User: The target is an antibiotic biosynthesis monooxygenase from Croceimicrobium.

Target sequence: MITHWKGDPPTAPYYAVIFISQKSEQLDGYAEADAEMMSEAQKQEGYLGYSSSGEPKQGIFISYWKDQESIQKWRAHSGHIQAKQNGKQSWYNYYHSIIAKVERSVIHGEWLEGIQ

Starting minibinder: SEEEIERLKREILRLIRIYQRRGRLSEEEKQRFRQYLEEAARLIGAEDIRRQARNASPNDQVKLAGVLAGAYADRKARQ

Structure prediction before any mutation:
């Protein structure tokens, strides 16, 4: 897992949208919608980056945003992407969506992949 | 070339579907996923994505594939 910033790591405050989920057995259209959402997020004003961790069936995805207005616009846009695949209610057995304001952030060291 | 990039995108999406349905990839499938993603990033000129993909887990590679698709679409729109 690694954080991918669109540019330099932002200075707080900023916002995090945290999505904790477990997928169902009904994943038709998920791969396509996820790829389109990731692709479109890069284009959104106020998008700062993401962090992702977990296995393919469950995990945590975090997107980072400049302000709440950017989040609101993104939710509308991504809602349309997901509706094209008729998928959100079908894809998840469980999800927990959180919007949090990041008041402080510290980055130390480099993330080393492959340490297992 | 555009044709090669489109082929790699199809192969990457196929592996993503397998990964998401099965819950894992075999070691051979992981190697192919990394190779396809690195080659696509090279052809698109997205060196940061190429470097990140080299050491990324399959879950991270799925997300990087989406980021790469966005970078490619932006490049095509400028042509």
């Amino acid at each position: 897992m690694i954080t991918h910033w669109k540019g330099d790591p932002p200075t707080a405050p900023y916002y995090a949208v945290i999505f904790i989920s477990q997928k169902s057995e009904q994943l038709d259209g998920y791969a396509e919608a996820d790829a389109e959402m990731m692709s479109e997020a890069q284009k959104q004003e106020g998008y700062l980056g993401y962090s992702s961790s977990g296995e393919p069936k469950q995990g945590i995805f975090i997107s980072y945003w400049k302000d709440q207005e950017s989040i609101q616009k993104w939710r509308a846009h991504s809602g349309h992407i997901q509706a094209k695949q008729n998928g959100k209610q079908s894809w998840y057995n469980y999800y927990h969506s959180i919007i949090a304001k990041v008041e402080r952030s510290v980055i130390h060291g480099e993330w080393l992949e492959g340490i297992q | 070339s555009e044709e090669e990039i489109e082929r790699l995108k199809r192969e990457i999406l196929r592996l993503i579907r397998i990964y998401q349905r099965r819950g894992r990839l075999s070691e051979e499938e992981k190697q192919r996923f990394r190779q396809y993603l690195e080659e696509a990033a090279r052809l698109i000129g997205a060196e940061d994505i190429r470097r990140q993909a080299r050491n990324a887990s399959p879950n991270d590679q799925v997300k990087l594939a989406g980021v790469l698709a966005g970078a490619y679409a932006d490049r095509k729109a400028r042509q």

Advisor: All structures and outcomes here are computed predictions, not experimental measurements.

User: What does the binder mutation R54E do to binding?

Advisor: Nothing notable is predicted. Neither side chain at this helix 3 position touches the target steadily, which probably makes the charge reversal harmless. The starting design remains the running best.

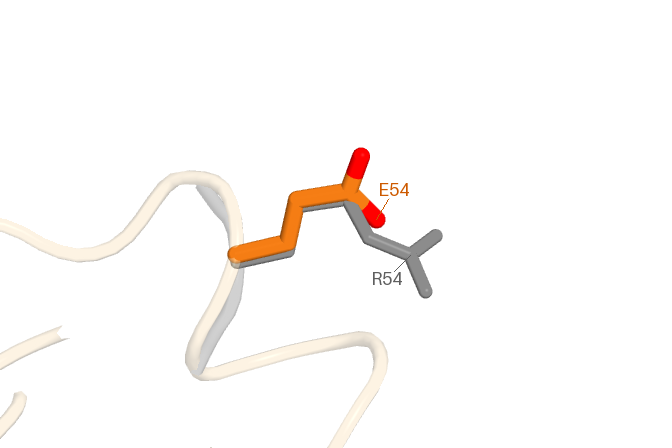
R54E, with no target residue close enough to draw; close-ups show old side chains in gray, new ones in orange and target residues in blue. Throughout, dashed lines are the polar contacts of just the one model drawn; the text counts only contacts that most of the models share.

User: Which binds more tightly, the running best or a candidate with R21W, Q52I, D60E and A69R?

Advisor: The running best, by a wide predicted margin. Binder D60 originally hydrogen-bonds to the backbone of target M1, while the other three only graze the target. The candidate has no reliable pose, and no single mutation can be blamed.

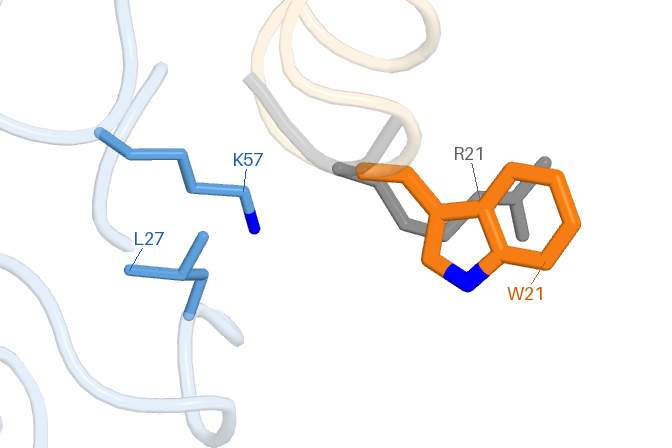
R21W laid onto the earlier pose, with target L27 and K57.

User: Is N59T with D60W, G70H and D74E better, worse or the same?

Advisor: Worse, as modelled. All four lie in helix 4, where the backbone of binder G70 hydrogen-bonds to target S39. Bulky rings at 60 and 70 may crowd the interface, but the uncertain placement leaves that a guess.

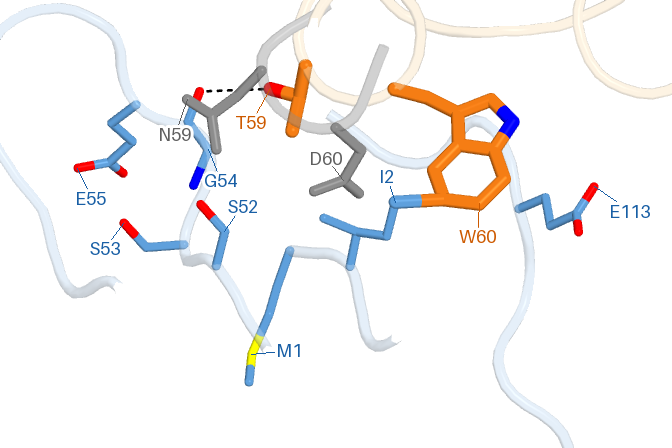
D60W and N59T, with target M1, I2, S52 to E55 and E113.

User: Can L64F out-bind the running best?

Advisor: No, it is predicted to fall short. Binder L64, in helix 4, only brushes target Y50. The candidate finds no convincing pose, perhaps because the ring needs too much room.

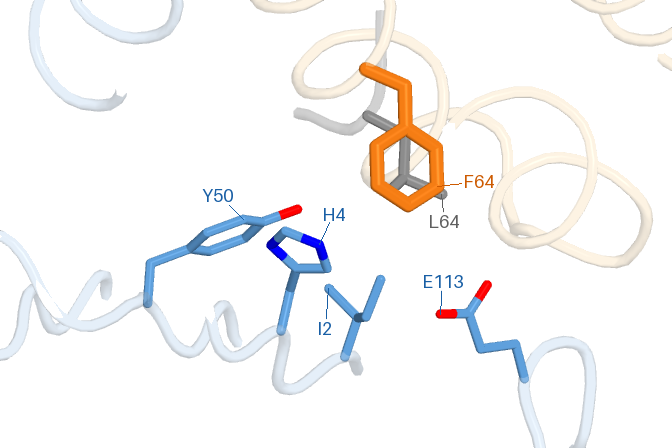
L64F, with target I2, H4, Y50 and E113.

User: How would you tag R17A: better, worse or tie?

Advisor: Worse, by prediction. Binder R17 forms a salt bridge from helix 1 to target E32. Alanine offers neither the charge nor the reach, which may explain why the pose becomes uncertain.

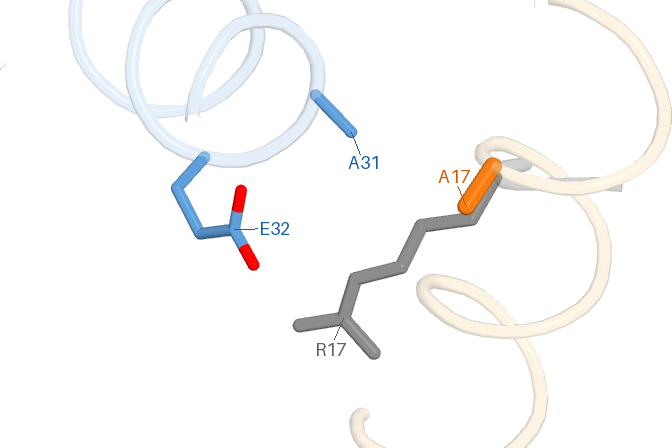
R17A, with target A31 and E32.

User: What does Y19R do to binding?

Advisor: It is expected to weaken it. Binder Y19, in helix 1, rests against target P56, and aromatic rings pair well with proline. Arginine may replace that surface poorly, though no dependable pose emerges.

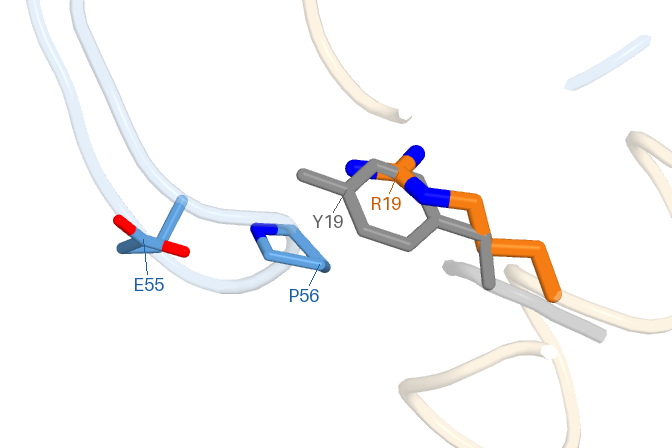
Y19R, with target E55 and P56.

User: Which binds more tightly, D60N or the running best?

Advisor: D60N, by a large predicted margin, so it becomes the running best. Binder residue 60 leaves target M1 to pack against target I2 and hydrogen-bond to target S52. A neutral amide can donate hydrogen bonds and probably sits more comfortably near target E113. Helix 1 also changes contacts: binder I16 gains target A31 and E32, while binder Y19 leaves target P56.

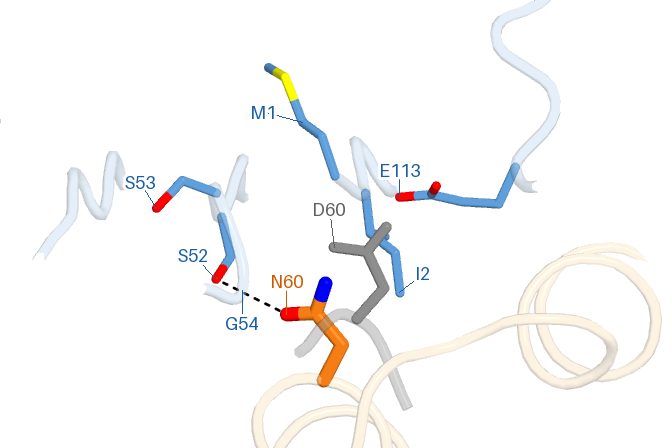
D60N, with target M1, I2, S52 to G54 and E113.

User: Is L13S with G70V better, worse or the same?

Advisor: Far worse in the prediction, with no trustworthy pose. Serine shortens binder L13, which lies against target E32, and valine adds bulk where the binder backbone meets target S39. Either could be responsible.

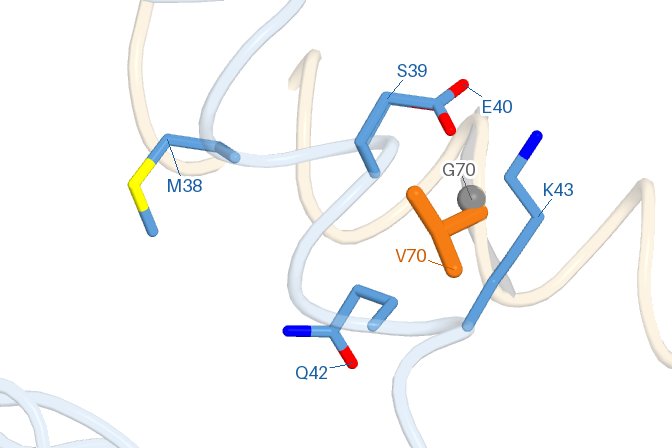
G70V laid onto the earlier pose, with target M38, S39, E40, Q42 and K43.

User: Can N60D with K63Y out-bind the running best?

Advisor: No, it is predicted to fall far short. It undoes the helpful asparagine and removes binder K63, which lies along target M38, Y50, S52 and F61 and forms a salt bridge with target D34. Tyrosine cannot supply that charge, but the effects are inseparable and the pose is unresolved.

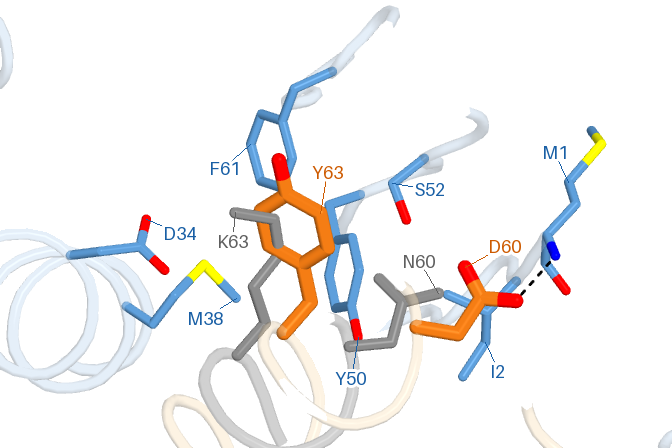
K63Y and N60D, with target M1, I2, D34, M38, Y50, S52 and F61.

User: Better, worse or tie for A69V?

Advisor: Worse, and the computed drop is large. Alanine barely reaches target S39 from helix 4, whereas valine presses against it. Binder I16 and R17 lose their packing with target E32, and binder Y19 returns to target P56. The extra bulk seems to push the binder toward its starting arrangement.

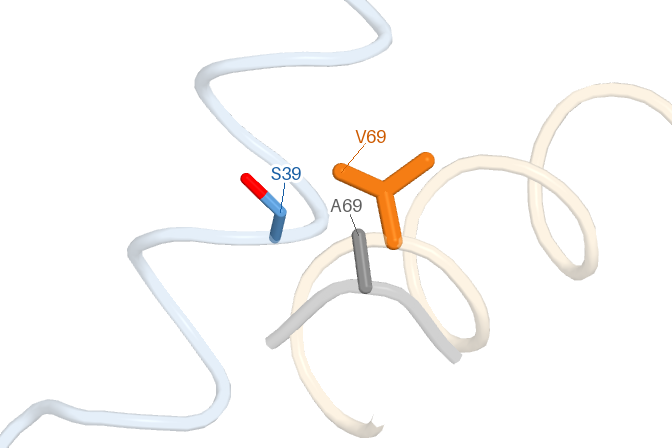
A69V, with target S39.

User: What do D48N and D74E together do to binding?

Advisor: They strengthen predicted binding, and both carry forward. Binder N48, in helix 3, keeps the hydrogen bond to target H4. Binder E74 keeps the salt bridge that D74 makes with target K6, and its longer chain also packs against target K43. That reach may help, but neither mutation is tested alone.

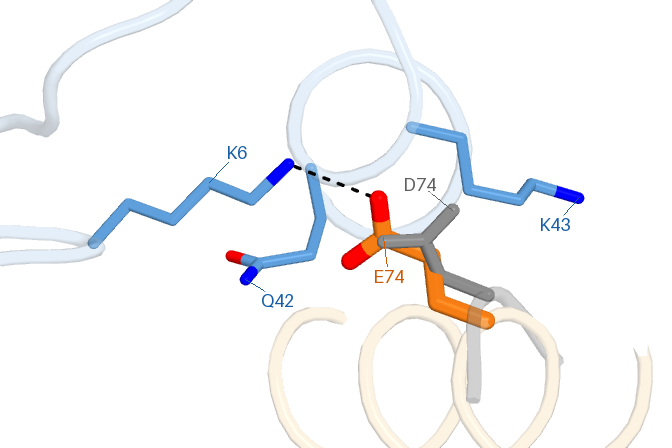
D74E, with target K6, Q42 and K43.

User: Which binds more tightly, Q20S or the running best?

Advisor: Neither; they look equivalent in the model, so the running best stays. Binder Q20 hydrogen-bonds to the backbone of target Y30, A31 and E32, and to the E32 side chain. Serine keeps that last bond and finds the backbone of target G29, apparently enough. Binder R17 loses its salt bridge, so that bond seems dispensable here.

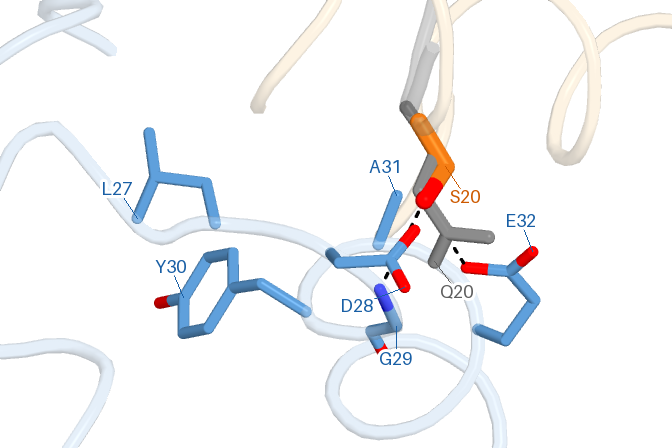
Q20S, with target L27 to E32.

User: Is Q20N with E74T better, worse or the same?

Advisor: Worse, according to the prediction. Binder N20 bonds to the backbone of target G29 to A31 but misses target E32. Binder T74, short and neutral, loses the salt bridge to target K6 and hardly reaches target K43. Either loss could matter.

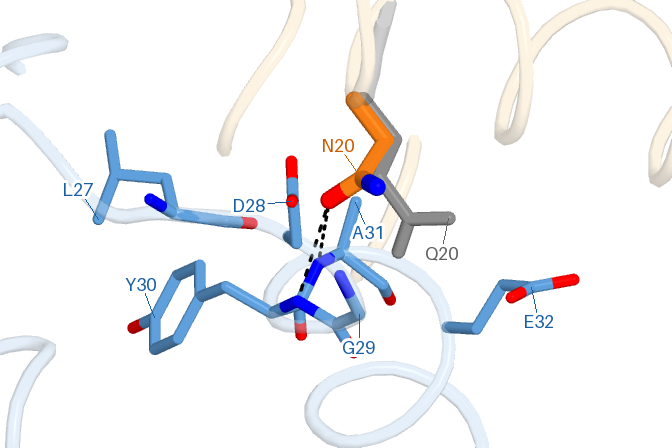
Q20N, with target L27 to E32.

User: Can K63H out-bind the running best?

Advisor: No, its predicted binding is weaker. Histidine still touches target M38, Y50 and F61, but the salt bridge to target D34 becomes a hydrogen bond, and binder V67 loses target M38. The site appears to prefer a flexible chain with a positive tip.

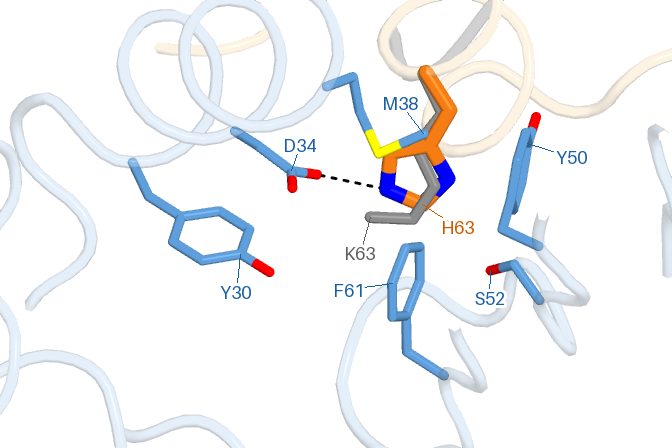
K63H, with target Y30, D34, M38, Y50, S52 and F61.

User: What tag fits L13F with Q20M, N55L and N60D: better, worse or tie?

Advisor: Worse, by a large modelled margin. Binder F13 moves from target E32 to A31 and A35. Binder M20 trades its hydrogen bonds for packing with target Y30 and P56, and binder L55 loses a loop hydrogen bond to target E113. Binder D60 loses target S52 and puts negative charge near E113. The lost polar contacts may share the blame.

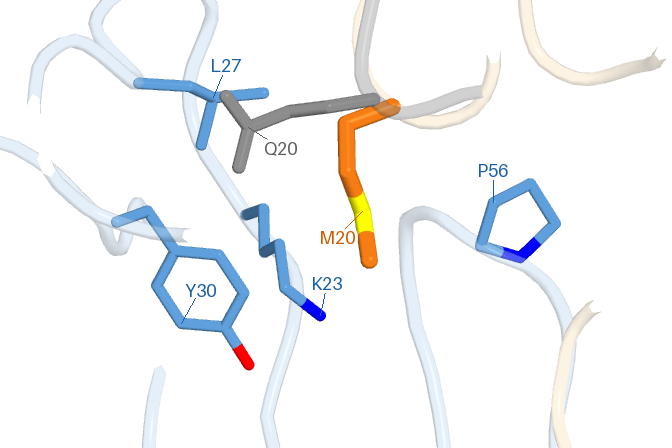
Q20M, with the old binder laid onto the new pose beside target K23, L27, Y30 and P56.

User: What do Q20S, I49L, N59D and L64I together do to binding?

Advisor: They are predicted to strengthen it, giving a new running best. Binder D59 trades a backbone hydrogen bond with target E55 for a salt bridge with target K23. Binder L49 and I64 keep their packing against target H4 and I2, respectively, and binder S20 again bonds to target G29 and E32. The salt bridge is a plausible contributor, but it is not isolated.

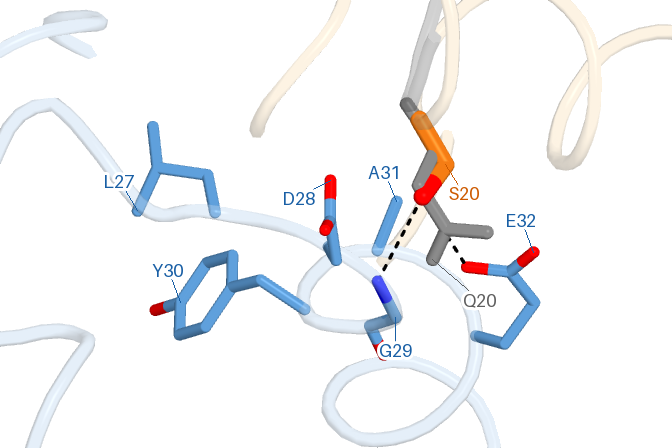
Q20S, with target L27 to E32.

User: Which design is best overall, and what does this target want?

Advisor: That last candidate, carrying Q20S, D48N, I49L, N59D, D60N, L64I and D74E. It has a confident pose and is predicted to bind far better than the start.

Final sequence: SEEEIERLKREILRLIRIYSRRGRLSEEEKQRFRQYLEEAARLIGAENLRRQARNASPDNQVKIAGVLAGAYAERKARQ

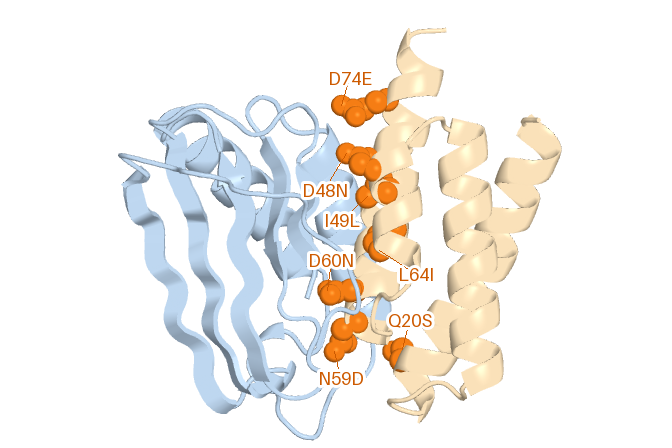
The final complex, with the target pale blue, the binder pale orange and mutated side chains as orange spheres.

The predictions favor an interface centered on binder helix 4. The clearest preferences are asparagine at 60, beside target I2 and S52, and lysine at 63, reaching past the target's hydrophobic side chains to D34. Small residues suit binder 69, and probably 70, near target S39. Acids at binder 59 and 74 pair with target K23 and K6, though their support comes from combined mutations.

On either side, the predictions favor binder I16, R17 and a glutamine or serine at 20 around target G29 to E32, and binder N48 and L49 against target H4. They argue against an acid at binder 60, rings at 63 or 64, extra bulk at 69, alanine at 17 and arginine at 19.